# Designing an antibody Fv against a ClpS domain protein

The starting design is an antibody Fv that sits against a largely helical patch of the ClpS core domain-containing adaptor protein from Emiliania huxleyi. None of these binders has been made or assayed, so every structure and outcome is computed.

Target: KFKLLLFNDTMNKREYVARILQQSVPGLTAADAYLIMQKAHKSGMAVVGVFELAEAYCDLLKAGGLIASVTEDE

Starting design: VH: QVQLQESGPGLVKPSQTLSLTCTVSAYSSSSLSNWNWIRQHPGKGLEWIGYILGSGKAKYNPSLKSRVTISRDTSKNQFSLKLSSVTAADTAVYYCARMGPGLLLGSWGQGTTLTVSS VL: DIQMTQSPSSLSASVGDRVTITCRASQNINAFLAWYQQKPGKVPKPLIYSASRLHSGVPSRFSGSGSGTDFTLTISSLQPEDVATYFCHQTESLPITFGAGTKLELK

The predicted pose of the binder on its target:
Amino acid sequence: KFKLLLFNDTMNKREYVARILQQSVPGLTAADAYLIMQKAHKSGMAVVGVFELAEAYCDLLKAGGLIASVTEDE
Amino acid sequence: QVQLQESGPGLVKPSQTLSLTCTVSAYSSSSLSNWNWIRQHPGKGLEWIGYILGSGKAKYNPSLKSRVTISRDTSKNQFSLKLSSVTAADTAVYYCARMGPGLLLGSWGQGTTLTVSS
Amino acid sequence: DIQMTQSPSSLSASVGDRVTITCRASQNINAFLAWYQQKPGKVPKPLIYSASRLHSGVPSRFSGSGSGTDFTLTISSLQPEDVATYFCHQTESLPITFGAGTKLELK
Repeated sequence: KFKLLLFNDTMNKREYVARILQQSVPGLTAADAYLIMQKAHKSGMAVVGVFELAEAYCDLLKAGGLIASVTEDE
Repeated sequence: QVQLQESGPGLVKPSQTLSLTCTVSAYSSSSLSNWNWIRQHPGKGLEWIGYILGSGKAKYNPSLKSRVTISRDTSKNQFSLKLSSVTAADTAVYYCARMGPGLLLGSWGQGTTLTVSS
Repeated sequence: DIQMTQSPSSLSASVGDRVTITCRASQNINAFLAWYQQKPGKVPKPLIYSASRLHSGVPSRFSGSGSGTDFTLTISSLQPEDVATYFCHQTESLPITFGAGTKLELK
């Protein structure tokens, strides 16, 4: 499994970032997505979650204009 | 909107290698998309063959083991499937498909029928 | 591999009926489930993603529910054009796996 990471984003509105997160990743509530976005803003980076298919989600987030990456987490 | 078109031989003899190509048309961010091959056996359900990630890294169904290779030609907006050592069990309709939000297979090609027969 | 078991395998219903189709995962897949519709001779068409979210252009009579291992696709009032085979799939784990399908017919 891999950690899906979201980085601070100065190009997109906060509401947009939260919406893309919620739409892209199953199981995220609107509140979860907003908190993840806030943490990325405040701390520079946030863990979205740990998924076997995190790389596929990372591609979706990037296609939506977000700054994302993955790192291994076993 | 993204459009996908499969092309391939239609008929292949046992033990040969199947080669299929999916051509992606209309504007898209194909380098950031996840492209899938799926097949449907006669009168049966769907089987995921594998995908190629935006990074170029491919993942395959273990049931097909080392018989399958998925690759991408970015200069031609194409991705391909090679399936070696085919048998009658590989007879199916083969689809290419793009993953979207929630990893939904949101866009499908029309499918190409492959028959493996002597 | 995560097995997806659909029930019933086939179903007959009348126009206007409420139709329920289920999909059960062999292990927890959270909400990583989608539903597809396939009419005879046609390609699969996406209906629902993330277990309960309606794909663009899908009529509101379709809905999905569930999480974990038990999932339901509901058609609130069956229409003649809903005659099809319905598939679920999971994307929690590789390999991606599909249910065997539920064939829906008119009485």

Numbering is sequential along each chain. Binder residues carry VH or VL, and all others belong to the target. The template is the best design so far, on which each round builds.

CDR-H1 and CDR-H2 lie along the target helix bearing E55, A56, D59, K62 and A63, where VH N34 hydrogen-bonds to the A56 backbone. CDR-H3 reaches S24 and the hydrophobic surface of L53, A56 and Y57. The light chain covers Q22, P26, F51, E52 and K1.

## VH L103M

VH L103, in CDR-H3, rests against L53, A56 and Y57. Does methionine here do anything to predicted binding?

Yes, it weakens it greatly. Methionine keeps those neighbours and adds P26, while VH Y51 meets A56 and the VL T91 backbone bonds to Y57. These gains do not explain the loss, though branched leucine may fit better than a flexible chain.

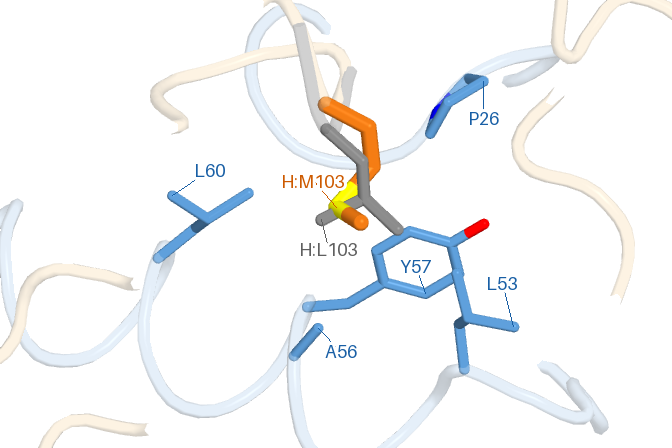
VH L103M near P26, L53, A56, Y57 and L60, with the old side chain gray, the new one orange and target residues blue. Here and below, any dashes link polar atoms that lie close in one sampled model; only those that persist from model to model count as bonds in the text.

## VL T91Y

VL T91, in CDR-L3, only grazes L53 and Y57. Should the tyrosine variant be considered a downgrade from the template?

Yes, a large predicted downgrade. The ring merely brushes P26, L53 and Y57, and VL S50 loses its hold on P26. The added bulk may disturb neighbouring contacts without making good ones of its own.

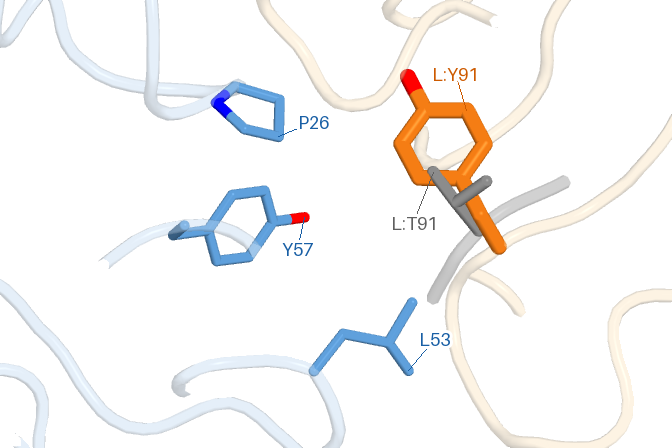
VL T91Y beside P26, L53 and Y57.

## VL S93D

VL S93, also in CDR-L3, sits at the fringe of E52 and L53. What would you expect from aspartate?

Expect weaker binding. Aspartate presses against the similarly charged E52, and the VL L94 backbone loses its hydrogen bond to that residue. Repulsion is the likely cause.

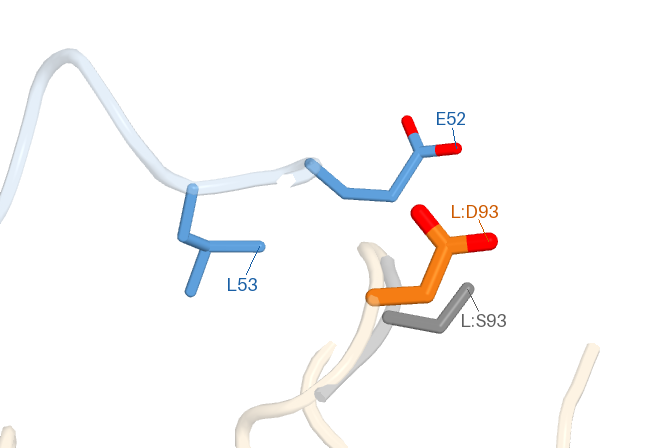
VL S93D beside E52 and L53.

## VH P101S + VH G102S + VL A31S + VL R53G

In CDR-H3, VH P101 skims Q23, S24 and L60, and VH G102 bonds to S24 backbone to backbone. VL A31 in CDR-L1 brushes P26 and G27, while VL R53 in CDR-L2 lies against Q22 and bonds to its backbone. Would this variant lose grip on the target?

Yes, its predicted grip loosens sharply, and no reliable pose emerges. Altered loop geometry or the missing arginine could contribute, but their effects cannot be separated.

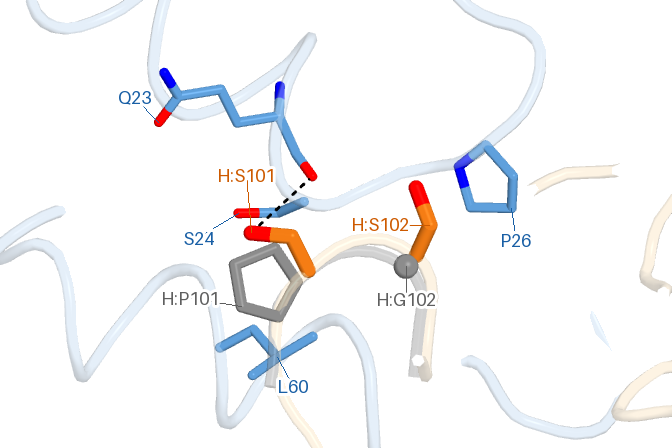
VH G102S and VH P101S with Q23, S24, P26 and L60.

## VH P101V

VH P101 has only glancing contact with Q23, S24 and L60. How would valine change the interaction?

It is predicted to weaken it considerably, even though valine settles against Q23. The contacts offer no explanation; proline may matter because its ring restrains the CDR-H3 backbone.

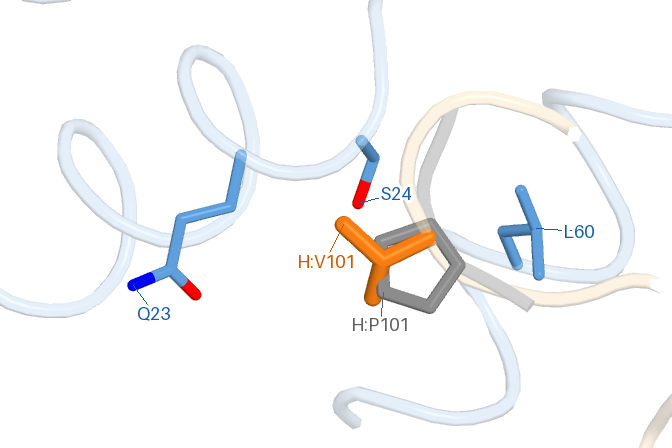
VH P101V near Q23, S24 and L60.

## VH K57Y + VH G100L + VH L103Y + VL S50M

VH K57, in CDR-H2, forms a salt bridge with E55. VH G100 in CDR-H3 grazes L60, VH L103 meets L53, A56 and Y57, and VL S50 in CDR-L2 touches P26. Do these substitutions affect predicted binding at all?

Yes, they weaken it severely, leaving the binder's placement uncertain. The lysine's charge is gone and every replacement is bulkier, so lost attraction and crowding are both plausible.

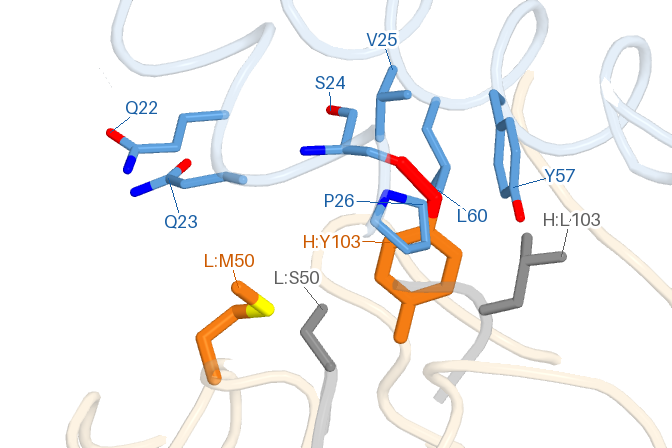
VH L103Y and VL S50M with the Q22 to P26 stretch, Y57 and L60.

## VH K59Y

VH K59, in CDR-H2, makes only slight contact with E55. Would tyrosine be a step down?

No, it is a predicted upgrade, and VH K59Y enters the template. Tyrosine lies against E55 and hydrogen-bonds to it, while VH Y51 gains contact with A56. A well-placed ring and hydroxyl seem to offer more than a loosely engaged positive charge.

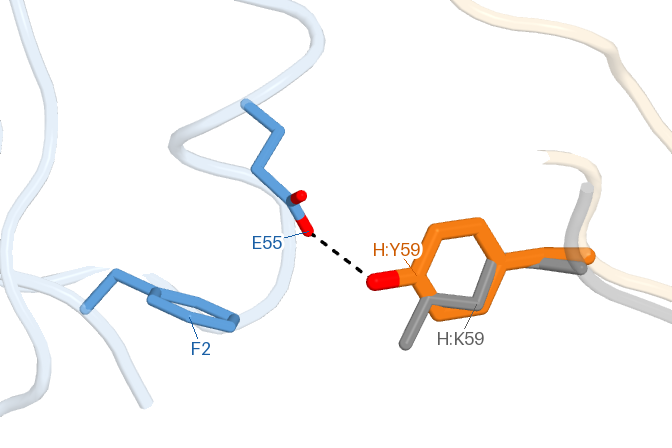
VH K59Y with F2 and E55.

## VL S93G

In the current template, VL S93 hydrogen-bonds to E52. What would you expect from glycine?

Expect weaker binding. Glycine has no hydroxyl to offer and only skims E52 and L53. Together with the aspartate result, this suggests that a small, uncharged polar side chain suits the position.

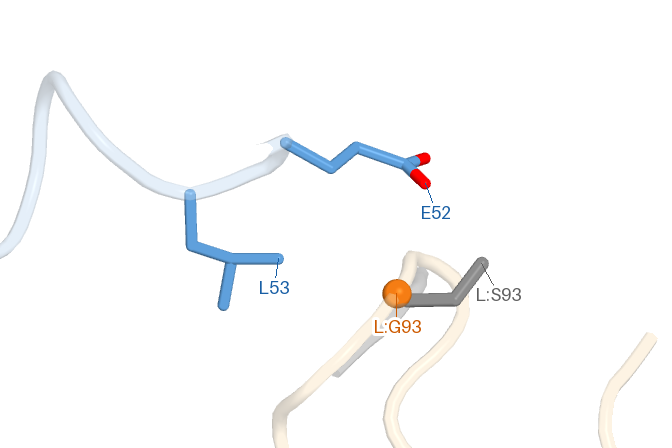
VL S93G beside E52 and L53.

## VH L32Y

VH L32, in CDR-H1, touches K62 and A63 in the starting design but has no consistent contact in the current template. Would tyrosine cost the binder grip?

No, its predicted grip tightens, and VH L32Y is carried forward. The ring spans D59, K62 and A63, although VH S33 loses contact with D59. A broad aromatic side chain probably covers this helix face more steadily than leucine.

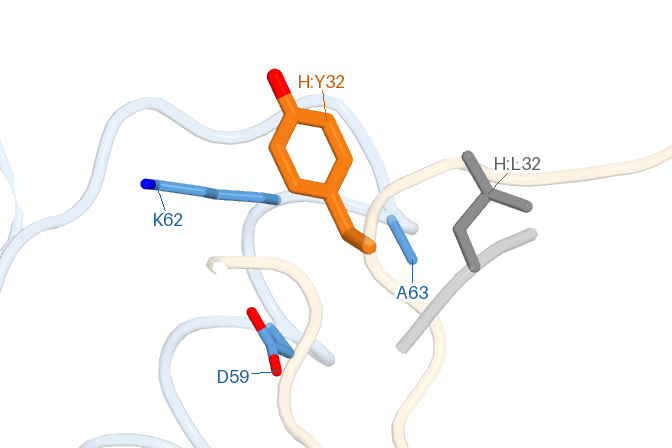
VH L32Y near D59, K62 and A63, with the old binder laid onto the new pose.

## VH G54S + VH G106D + VL F32E + VL L33F

VH G54, in CDR-H2, bonds to D59 through its backbone, and VL F32, in CDR-L1, rests on P26 and F51. VH G106 in CDR-H3 and VL L33 in CDR-L1 make no lasting target contact. How would these substitutions change the interaction?

They are predicted to strengthen it, and all four join the template. VH S54 keeps the backbone bond and adds a side-chain bond to D59. VL E32 gives up P26, retains F51 and hydrogen-bonds to Y57. VH D106 and VL F33 stay clear of the target.

Elsewhere, VH Y51 reaches L53 and VH L103 reaches L60, while VL S93 loses its bond to E52. The new polar contacts may explain the gain, but no single substitution can be credited.

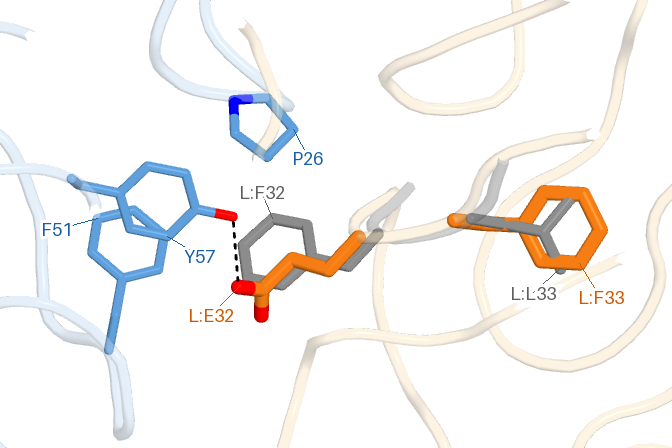
VL F32E and VL L33F with P26, F51 and Y57.

## VH N34P + VH L53I + VH P101E + VH L103K

VH N34 bonds to the A56 backbone and touches A56 and D59, while VH L53 in CDR-H2 leans on E55 and A56. VH P101 skims Q23, S24 and L60, and VH L103 contacts L53, A56, Y57 and L60. Does this combination do anything to predicted binding?

Yes, it weakens it drastically, and no dependable complex is found. Proline cannot donate asparagine's hydrogen bond, and lysine brings charge to a hydrophobic surface. Either could contribute.

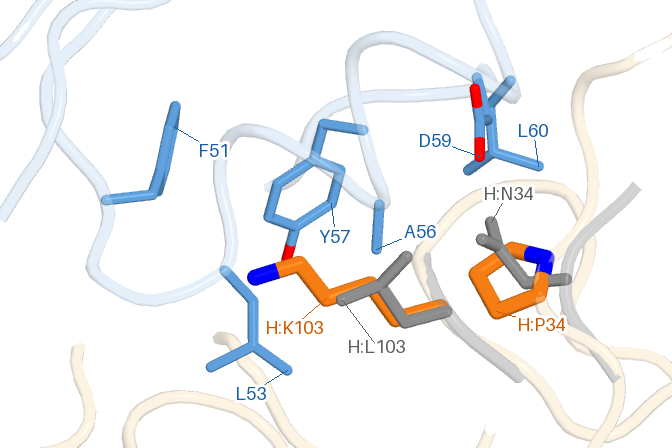
VH L103K and VH N34P laid onto the template's pose, near F51, L53, A56, Y57, D59 and L60.

## VL E92M

VL E92, in CDR-L3, forms a salt bridge with K1 but also lies near the negative E52. Should methionine count as a downgrade?

No, it is predicted to be a lateral move, and the template keeps glutamate. Methionine just brushes E52 and L53, and VL S93 regains its bond to E52. That bond and the relief of repulsion may offset the lost salt bridge.

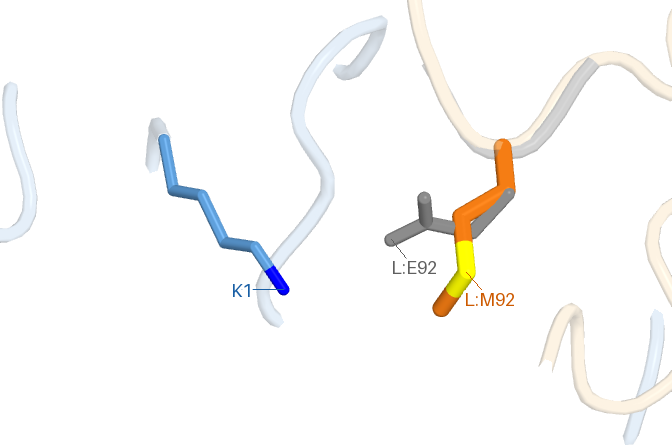
VL E92M with K1.

## VH Y32I + VH S54N + VL T91S + VL S93V

VH Y32 covers D59, K62 and A63, and VH S54 bonds to D59. VL T91 lightly touches L53 and Y57, as VL S93 does E52 and L53. What would you expect from these substitutions?

Expect much weaker binding, with no trustworthy pose. Both heavy-chain changes alter contacts with D59, a possible cause, though the light-chain changes may matter too.

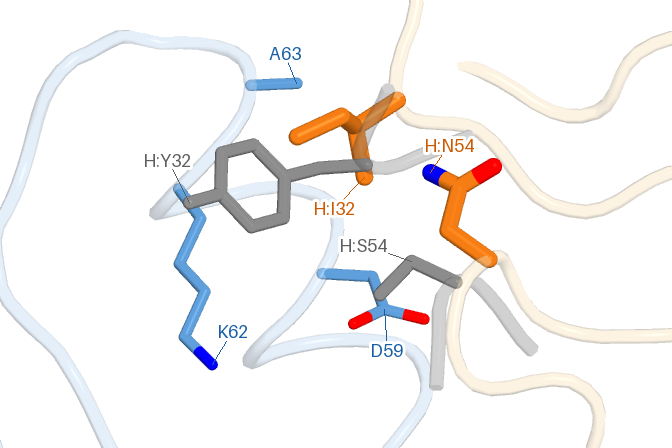
VH Y32I and VH S54N with D59, K62 and A63.

## VH Y32M + VH G100L + VH G102L + VH L103V

VH Y32 lies across D59, K62 and A63. VH G100 grazes L60, VH G102 bonds to the S24 backbone, and VH L103 meets L53, A56, Y57 and L60. Would this variant lose grip?

Yes, its predicted grip loosens greatly, and its position cannot be established. Leucines in place of glycines may distort CDR-H3, but the aromatic ring and the original leucine disappear at the same time.

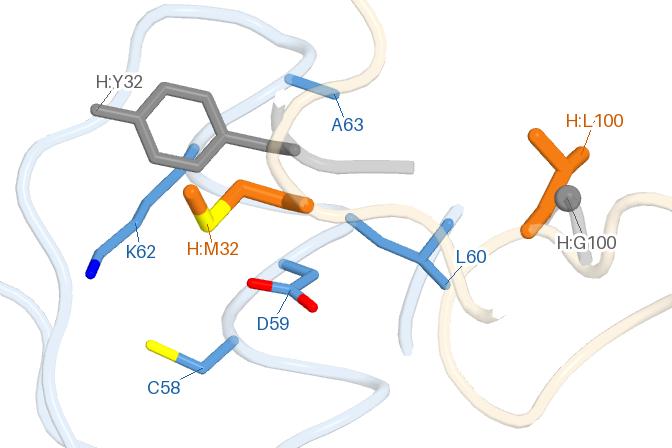
VH Y32M and VH G100L laid onto the template's pose, near C58, D59, L60, K62 and A63.

## VH Y32Q + VH L53Y + VH S54K + VH L103A

VH Y32, VH L53 and VH S54 line the helix between E55 and A63, and VH L103 sits against L53, A56, Y57 and L60. How would replacing them change the interaction?

It is predicted to weaken it severely, with no convincing binding arrangement. CDR-H2 may become crowded while the other positions lose packing surface; the individual effects are unresolved.

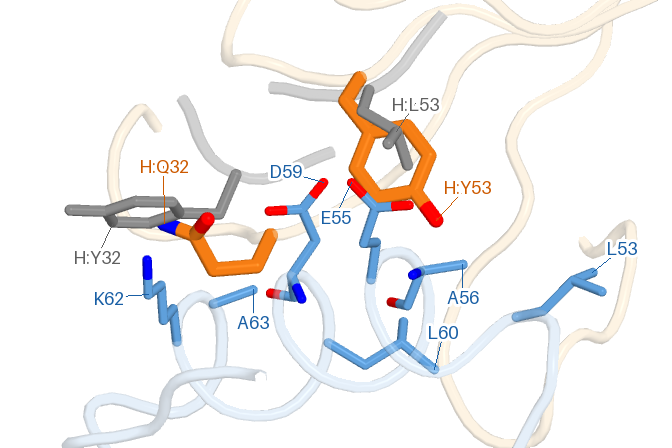
VH Y32Q and VH L53Y laid onto the template's pose, near L53, E55, A56, D59, L60, K62 and A63.

## VH K57S

VH K57 pairs with E55 in a salt bridge. Does serine do anything to predicted binding?

Yes, it weakens it greatly, and this substitution alone leaves the pose in doubt. Serine is short and uncharged, so the salt bridge probably serves as an anchor. The earlier combination containing VH K57Y is consistent with that.

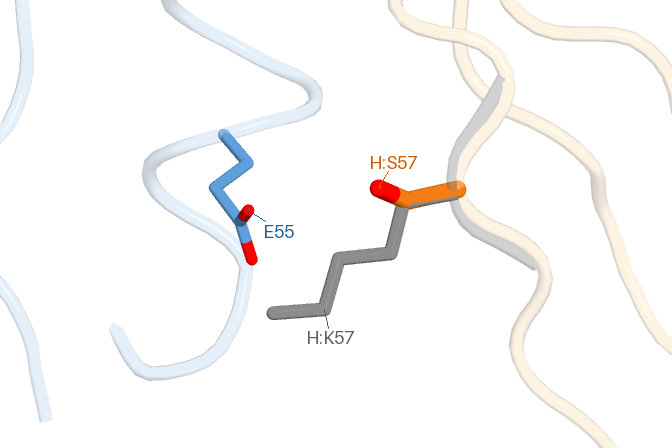
VH K57S laid onto the template's pose, beside E55.

## VH L53H + VH S54R + VH Y59V + VH P101E

VH L53 contacts E55 and A56, VH S54 bonds to D59, VH Y59 bonds to E55, and VH P101 skims Q23, S24 and L60. Is this variant a downgrade?

Yes, a large predicted downgrade, without a credible pose. Arginine might seem suited to D59, but the combination also removes the serine and tyrosine hydroxyls and the proline's restraint. No one cause is isolated.

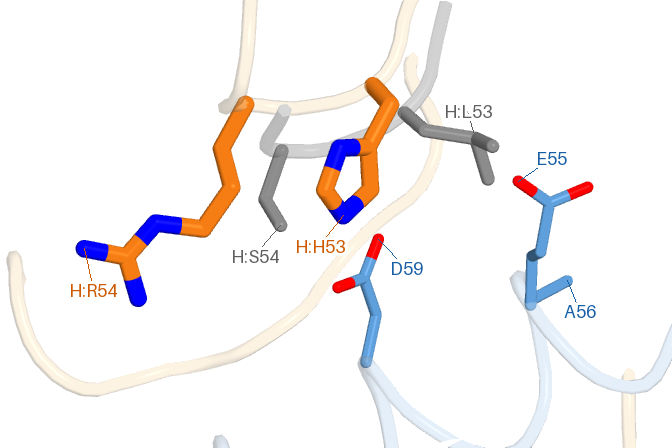
VH L53H and VH S54R laid onto the template's pose, near E55, A56 and D59.

## VH L103A

VH L103 nestles against L53, A56, Y57 and L60. What would you expect from alanine alone?

Expect weaker binding. Alanine gives up that surface and touches P26 instead. The VH G102 backbone bonds to Q23's, VL E32 meets P26 and VL Y49 meets Q23, apparently without compensating. As with methionine, leucine's size and shape seem hard to replace.

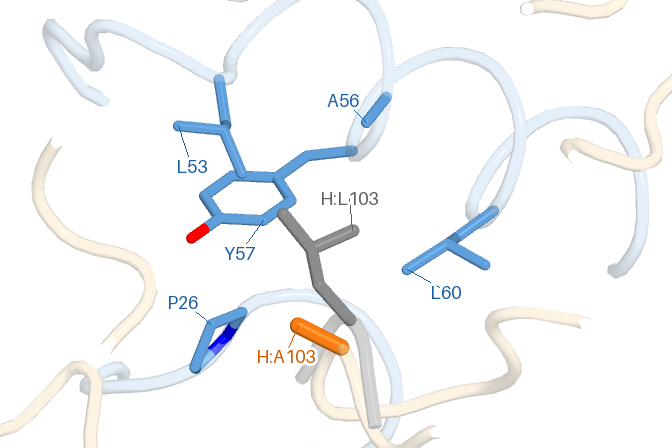
VH L103A near P26, L53, A56, Y57 and L60.

## The resulting design

The best design carries VH L32Y + VH G54S + VH K59Y + VH G106D + VL F32E + VL L33F. It is predicted to bind far better than the starting design, with a confidently modelled interface.

Final design: VH: QVQLQESGPGLVKPSQTLSLTCTVSAYSSSSYSNWNWIRQHPGKGLEWIGYILSSGKAYYNPSLKSRVTISRDTSKNQFSLKLSSVTAADTAVYYCARMGPGLLLDSWGQGTTLTVSS VL: DIQMTQSPSSLSASVGDRVTITCRASQNINAEFAWYQQKPGKVPKPLIYSASRLHSGVPSRFSGSGSGTDFTLTISSLQPEDVATYFCHQTESLPITFGAGTKLELK

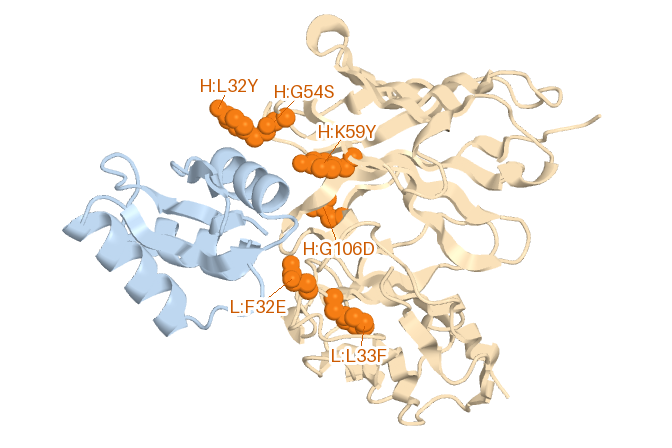
The whole final complex, with the target pale blue, the binder pale orange and side chains that differ from the start as orange spheres.

## What this target wants

The predictions favor close coverage of the helix from E55 to A63. E55 is best served by the positive charge of VH K57 and the ring and hydroxyl of VH Y59, and the D59, K62 and A63 face by tyrosine at VH 32. Leucine is preferred at VH 103, against L53, A56, Y57 and L60, and proline at VH 101.

The best model also has hydrogen bonds from VH N34 to A56, VH S54 to D59, VH G102 to S24 and VL E32 to Y57, though their separate value is untested. Serine suits VL 93, while VL 92 tolerates glutamate or methionine.

The predictions discourage a negative charge at VL 93 beside E52, a bulky ring at VL 91, removal of the VH K57 salt bridge and reshaping of the CDR-H3 tip. Extra contacts alone do not ensure stronger predicted binding.